Substitutions in a nanobody against an Mth938-like protein

The target was an Mth938-like domain-containing protein from Hyphomicrobiales: MSHRGSILALPSGIRAITLDNITDIDAALIDLALAEPAGLDILIIGSGAQLTPISLTHKNKLKAAGVGCETMATGAAVRTYNLLTDEGRRAGALLIAVA

The starting nanobody, numbered sequentially along its chain, was: EVQLVESGGGLVQPGGSLRLSCAASGGTLSGYVVGWFRQAPGKEREFVAAIDASDGSTAYADSVKGRFTISADNSKNTAYLQMNSLKPEDTAVYYCAKKGLFTPYDWGQGTLVTVSS

Predicted starting complex, target first:
């Protein structure tokens, strides 16, 4: 298992991010996901080794913009993201690296 | 298919206000999320605000929260963006867009907002 940094994967491309803990999520990252030119159906959140919920502020922001949100441990998030992408969904993933 | 036309852009001094309109035709806005986005020269398009036209819930980019207000009037089939306390960094072409469940955004043509002294 490679020890890679955290990433934001979107239909428009994948970006490395400097976020070690989901509780420190930057509002700018959420806004970037919401700016997807084709739009986003769902954002999968990989919160690290264990599930850690994102703030209600971020969750409500995504919901109001029509983006579903599912949070899980990063390993499960990667598998879920791959499944949704294979099904043709406009999926994104915000994946916190695990040590 | 619902089509979108933006209006209300213009030149305004810092600290000023503008109201943008996004009028829909060919269908109703209810059942869609309507968003406002902007693109400044040389920059990527960024999210500004969104409203679910069916229940009125709203979201704002952090950079505009407290200054901009999105609303929808289903009887006029129109969404609005009230922009207060405008700053030079708000200068951009503003676009409205709509999306439904599992559909991509459909975009309007844009309206220019220039904030300059």
């Amino acid at each position: 298992m490679s020890h890679r940094g955290s990433i934001l994967a979107l239909p428009s491309g994948i970006r490395a991010i400097t976020l070690d803990n989901i509780t420190d999520i930057d509002a700018a990252l959420i806004d970037l996901a919401l700016a997807e030119p084709a739009g986003l159906d769902i954002l999968i959140i990989g919160s690290g080794a264990q599930l850690t919920p994102i703030s209600l502020t971020h969750k409500n922001k995504l919901k109001a913009a029509g983006v579903g949100c599912e949070t899980m441990a990063t390993g499960a998030a990667v598998r879920t993201y791959n499944l949704l992408t294979d099904e043709g969904r406009r999926a994104g993933a915000l994946l916190i690296a695990v040590a | 298919e619902v089509q979108l036309v933006e209006s209300g852009g213009g030149l305004v001094q810092p600290g000023g206000s503008l109201r943008l309109s996004c009028a829909a035709s060919g269908g109703t806005l209810s059942g869609y999320v309507v968003g406002w986005f902007r693109q400044a020269p040389g920059k990527e398009r960024e999210f500004v605000a969104a409203i679910d036209a069916s229940d009125g819930s709203t979201a704002y980019a952090d950079s505009v929260k407290g200054r901009f207000t999105i609303s929808a009037d289903n009887s006029k089939n129109t969404a609005y963006l009230q922009m207060n306390s405008l700053k030079p960094e708000d200068t951009a072409v503003y676009y409205c867009a709509k999306k439904g469940l599992f559909t991509p955004y459909d975009w309007g043509q844009g309206t220019l907002v220039t904030v300059s002294s």

All structures and binding changes described here are computational predictions, not experimental observations.

The first mutant combined F102G and Y105N in CDR3, and its predicted binding was much weaker than that of its parent, the starting nanobody. F102 had rested against target D41 and R89, while Y105 had lain over target G39 and made a main-chain hydrogen bond with target A38. With both rings gone, the nanobody adopted a different pose, in which G102 had no lasting contact and N105 hydrogen-bonded to target E87.

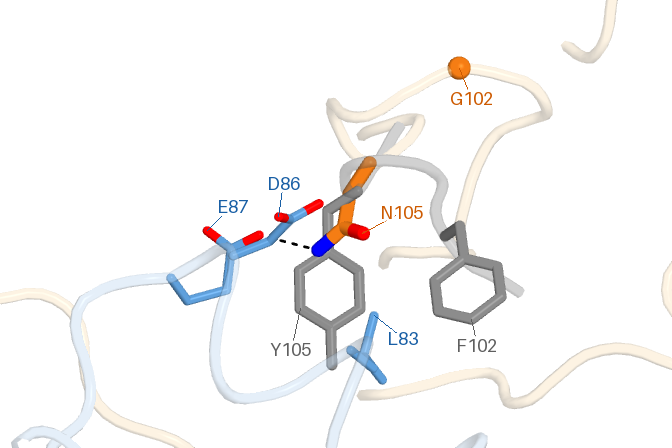
Y105N and F102G near target L83, D86 and E87, with the old binder overlaid on the new pose (old side chains gray, new ones orange, target blue). Dashes in these pictures mark polar contacts in a single prediction; the discussion ignores those that don't recur across predictions.

I51W and D52F in CDR2, with T103Y in CDR3, made predicted binding much weaker. The original residues had only grazed the target, I51 and D52 at A64 and T103 at D41 and R90. The mutant could not be placed reliably, perhaps because three aromatic rings were hard to accommodate.

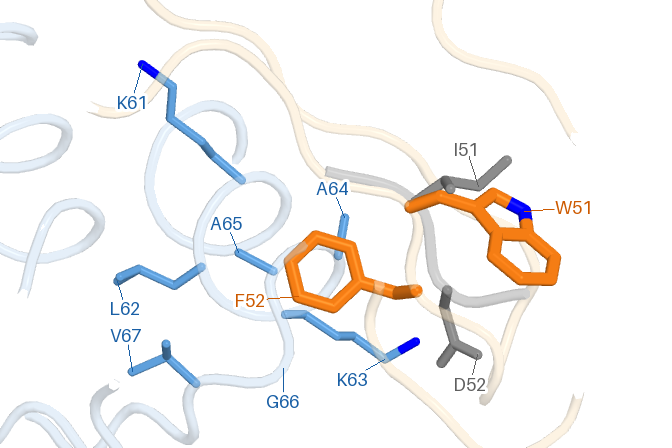
D52F and I51W overlaid on the parent's pose, near target K61 to V67.

With D55E, T58V, K99V and Y105H, predicted binding was much weaker and the pose uncertain. The two CDR2 positions had been peripheral, but K99 had donated hydrogen bonds to the backbone of target L40 and G66. A valine side chain cannot do that, which may explain part of the loss.

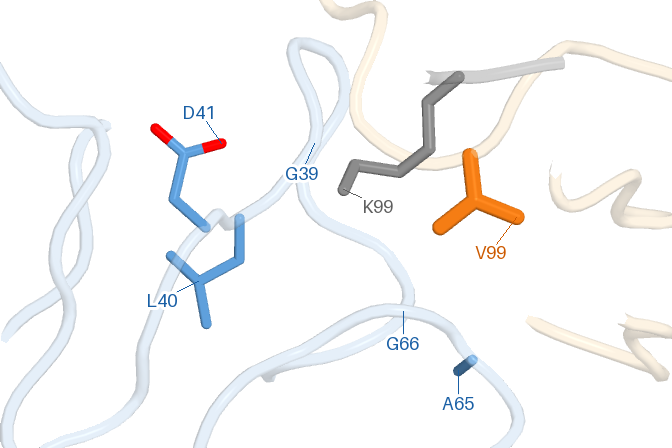
K99V overlaid on the parent's pose, near target L40, D41 and G66.

Pairing S57R with Y105R gave much weaker predicted binding and no dependable pose. S57 in CDR2 had merely brushed target A64. At 105, a flexible, charged arginine may have been a poor replacement for a flat ring against the target's A38 and G39 loop.

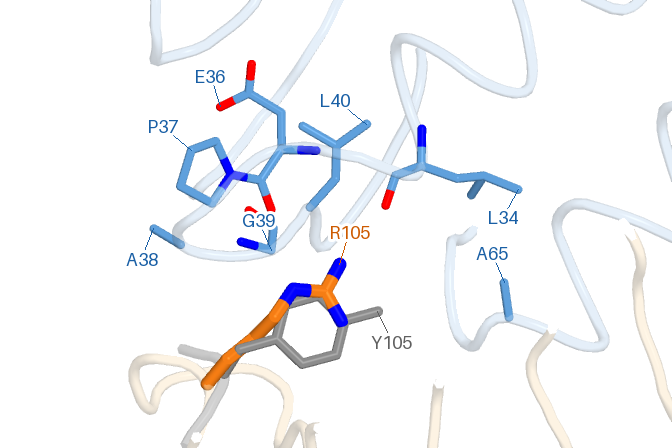
Y105R overlaid on the parent's pose, near target P37, A38 and G39.

L101Q and F102N in CDR3 made predicted binding stronger, and this mutant became the parent. Position 101 stayed clear of the target. N102 traded the ring's contacts with target D41 and R89 for a backbone hydrogen bond to target R90, while the nanobody's K99 lost its bond to target G66 and gained a salt bridge with D41. A small polar residue plausibly suited this charged patch.

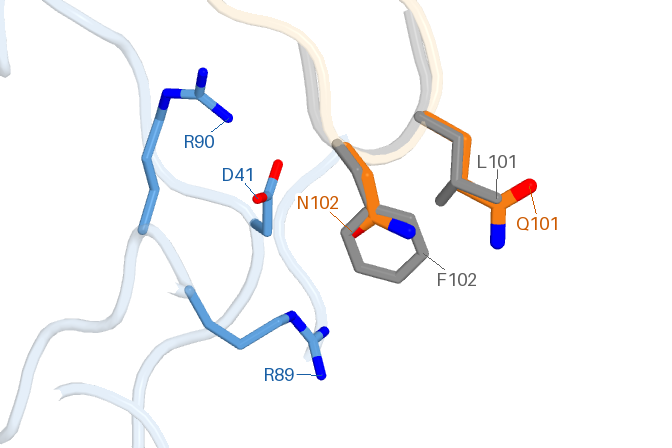
F102N and L101Q with target D41, R89 and R90.

For V33L, S57D, T103I and Y105R, predicted binding was much weaker. V33 in CDR1 had sat against target A65, and Y105 against the target's A38 and G39 loop; the other two positions had been marginal. No credible pose emerged to show which change mattered.

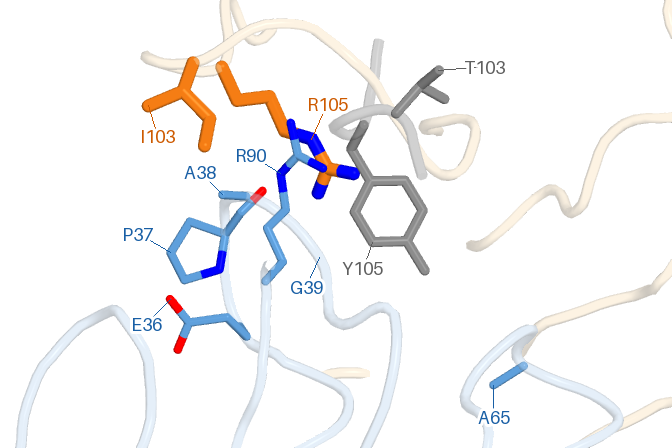
Y105R and T103I overlaid on the parent's pose, near target A38, G39 and R90.

The mutant carrying I51V, K99R, P104W and Y105F had much weaker predicted binding and an unresolved pose. P104 had leaned on target R90. Tryptophan added bulk there and removed proline's backbone constraint, possibly disturbing neighbors such as position 99, which had paired with target D41.

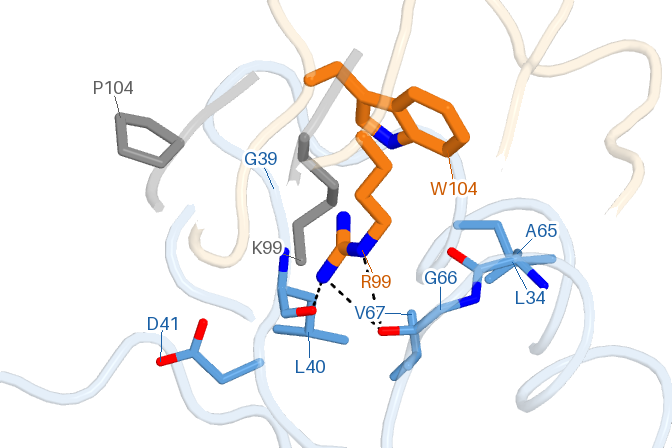
K99R and P104W with target G39, L40, D41 and G66.

K99R, N102D and P104D together left predicted binding weaker. R99 kept the salt bridge with target D41 and bonded to the backbone of target L40, and D104 paired with target R90. However, D102 put a negative charge beside D41, and the nanobody's Y105 lost its main-chain bond to target A38. Those costs apparently outweighed the new salt bridge.

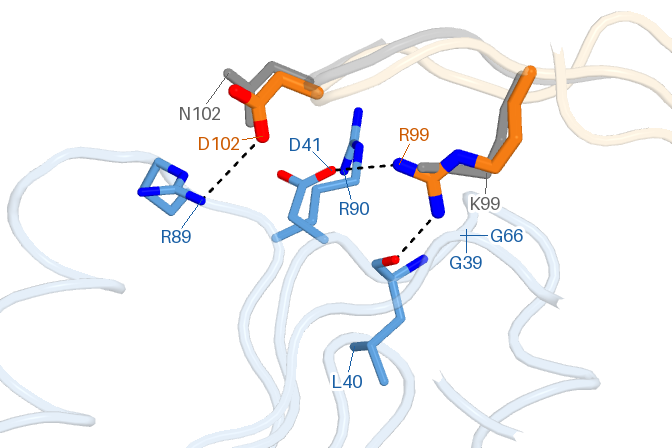
K99R and N102D with target L40, D41, R89 and R90.

V33Y, A59V, T103Y and P104T led to much weaker predicted binding, with no trustworthy placement. V33 and A59 had fitted against target A65 and K61, respectively, so larger side chains may have crowded that helix. The proline beside target R90 was also gone.

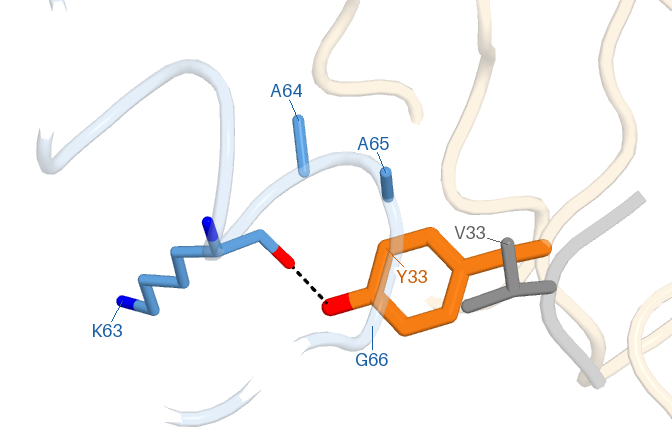
V33Y with target K63 to G66.

With V33I, K99R and T103K, predicted binding was stronger, and the mutant became the new parent. I33, one carbon larger than valine, reached target G66 as well as A65. R99 kept the salt bridge with target D41 and added hydrogen bonds to the backbone of target L40 and G66, despite lying near the like-charged target R90. Arginine's several donors probably helped, though its effect was not isolated. K103 remained peripheral.

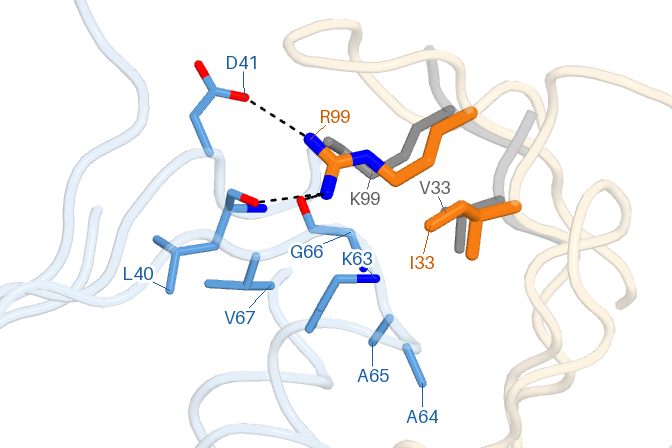
K99R and V33I with target L40, D41, A65 and G66.

Predicted binding for S57I, R99W and Y105F was much weaker, and the pose was unclear. Tryptophan could not reproduce R99's salt bridge with target D41 or its multiple backbone bonds, a likely cost. Y105 also lost its hydroxyl, with unknown effect.

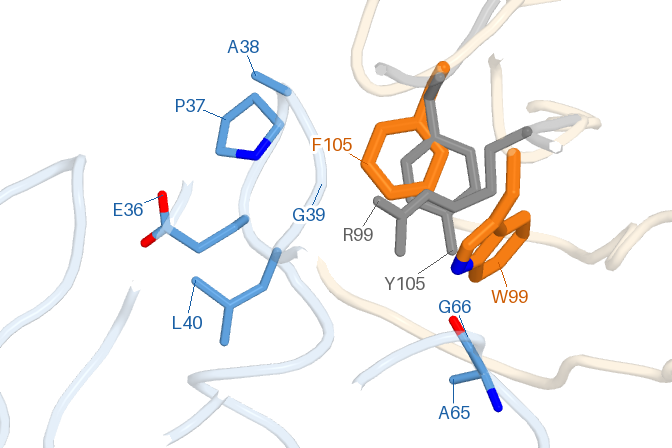
R99W and Y105F overlaid on the parent's pose, near target A38, G39, L40 and G66.

S30N and G31S in CDR1 left predicted binding essentially unchanged, and the parent was retained. Neither position made lasting contact with the target, before or after.

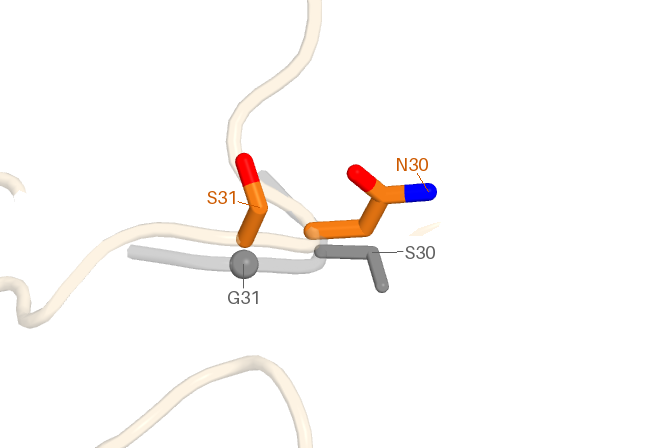
S30N and G31S, with no target residue close enough to be drawn.

Combining I33V, D52E and P104K made predicted binding much weaker and left the pose in doubt. Valine shortened the side chain that had reached target G66, while lysine replaced the proline next to target R90, where it could have been repelled.

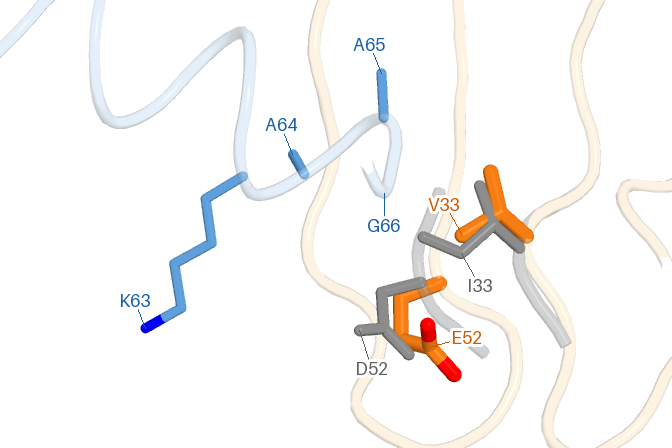
I33V and D52E with target K63 to G66.

D55S, A59D, K103R and P104L produced much weaker predicted binding, without a settled pose. In this parent D55 formed a salt bridge with target K63, which serine could not maintain. The close fits of A59 against target K61 and P104 against target R90 may also have suffered.

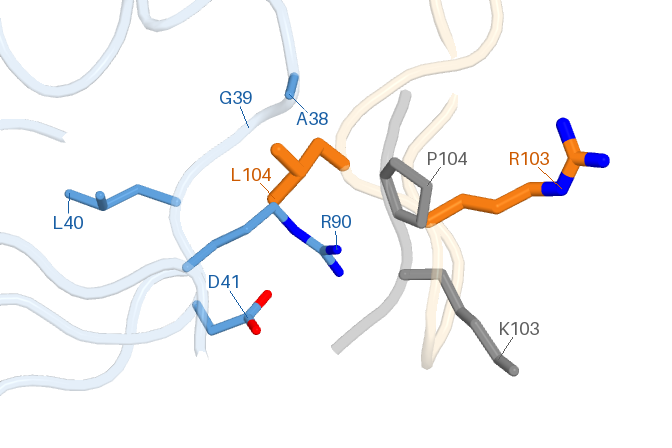
P104L and K103R overlaid on the parent's pose, near target A38, D41 and R90.

The mutant with S57I, R99T and K103G showed much weaker predicted binding and could not be positioned with confidence. S57 and K103 had hardly met the target, so the likeliest cause was threonine at 99, uncharged and too short to bridge target L40, D41 and G66.

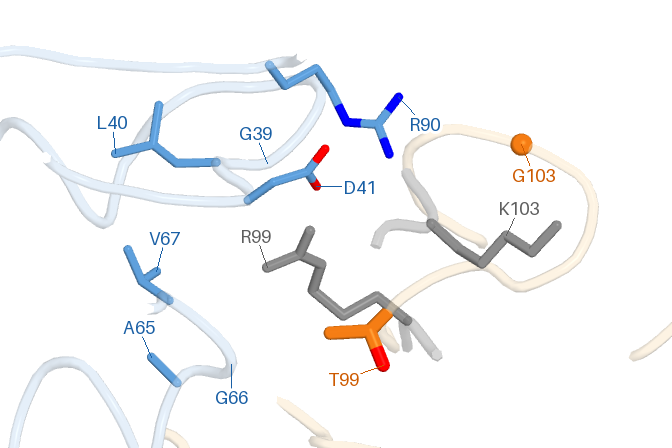
R99T and K103G overlaid on the parent's pose, near target L40, D41, G66 and R90.

S30N, G31S, I51R and Q101H gave stronger predicted binding, and this mutant became the parent. None of the four gained a contact, and R51 still only skimmed target A64. Instead, the nanobody's D52 gained a salt bridge with target K63 and settled against target A64, while its R99 bonded to the backbone of target A65. Since the CDR1 pair had been neutral alone, I51R or Q101H probably acted indirectly.

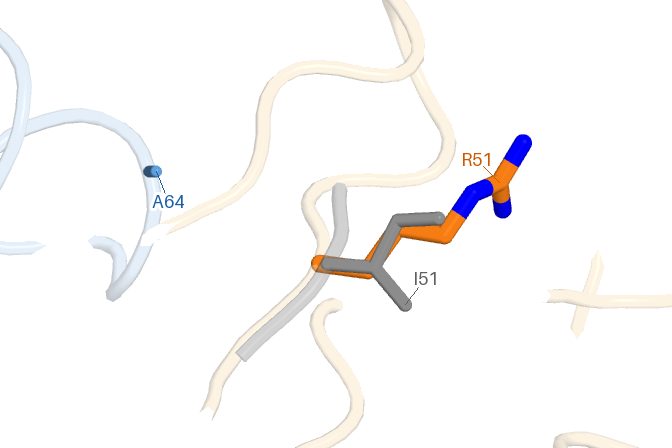
I51R with target A64.

I33V, R99K and K103T, which reversed three earlier substitutions, made predicted binding weaker. V33 no longer reached target G66. K99 kept the salt bridge with target D41 but lost arginine's contact with target G39 and its bonds to the backbone of target L40 and A65. A new backbone hydrogen bond from T103 to target R90 apparently did not compensate.

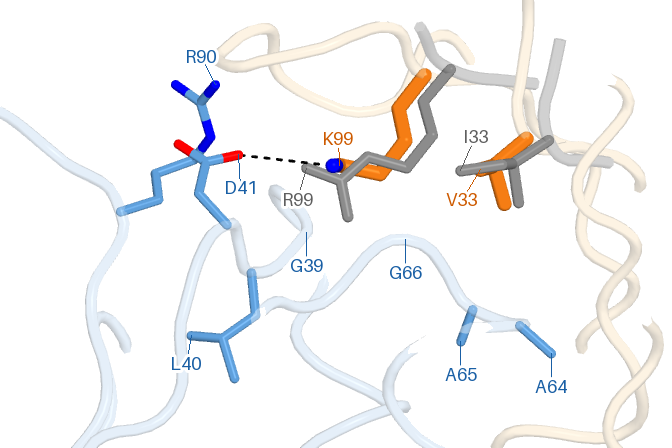
R99K and I33V with target G39, L40, D41, A65 and G66.

With I33T, D52Q and D55E, predicted binding was much weaker. T33 touched target A65 but no longer G66, and neutral Q52 lost the salt bridge with target K63, although E55 kept its own. The nanobody's S57 gained contact with target A64, but its R99 lost the bond to the A65 backbone. The losses suggested that both nonpolar reach at 33 and charge at 52 could matter.

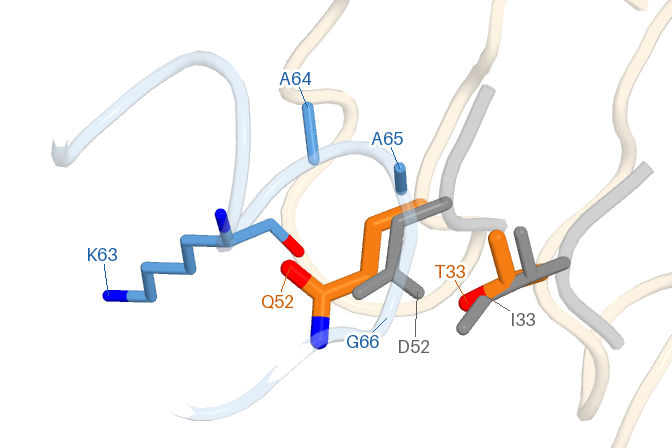
I33T and D52Q with target K63 to G66.

The best design carried S30N, G31S, V33I, I51R, K99R, L101H, F102N and T103K. Its pose was confidently modelled, and its predicted binding was much stronger than the starting nanobody's. Its sequence was: EVQLVESGGGLVQPGGSLRLSCAASGGTLNSYIVGWFRQAPGKEREFVAARDASDGSTAYADSVKGRFTISADNSKNTAYLQMNSLKPEDTAVYYCAKRGHNKPYDWGQGTLVTVSS

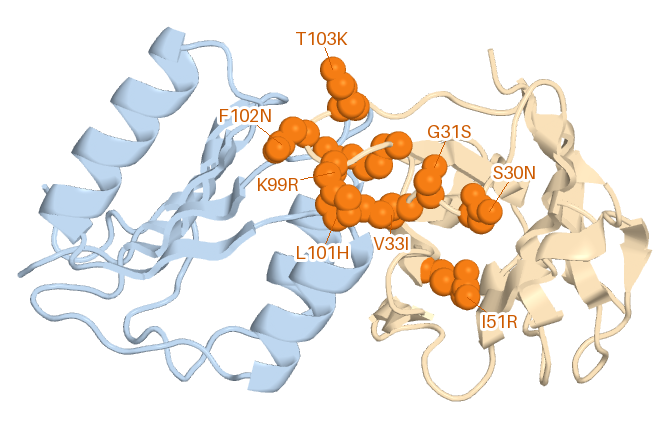
The final complex, with the target pale blue, the nanobody pale orange and side chains that differ from the start as orange spheres.

Because substitutions were always grouped, the preferences at single positions remained inferences. In CDR3, the predictions favored arginine at 99, pairing with target D41 while bonding to nearby target backbone, and a neutral polar asparagine at 102 beside target D41 and R90. They also favored keeping P104 and Y105 against target A38, G39 and R90, since every mutant that altered either had weaker predicted binding.

Along the target's K61 to A65 helix, the predictions favored isoleucine at 33, small alanines at 50 and 59, and aspartates at 52 and 55 for target K63, which the nanobody's S57 also hydrogen-bonded. Unchanged framework residues completed the interface: F47 against target L34 and A35, Y60 at target K61, D62 at target A27 and D31, and W107 at target P37. The predictions argued against an uncharged residue at 99, an acid at 102 next to target D41, bulky rings crowding the helix, and loss of the negative charges facing target K63.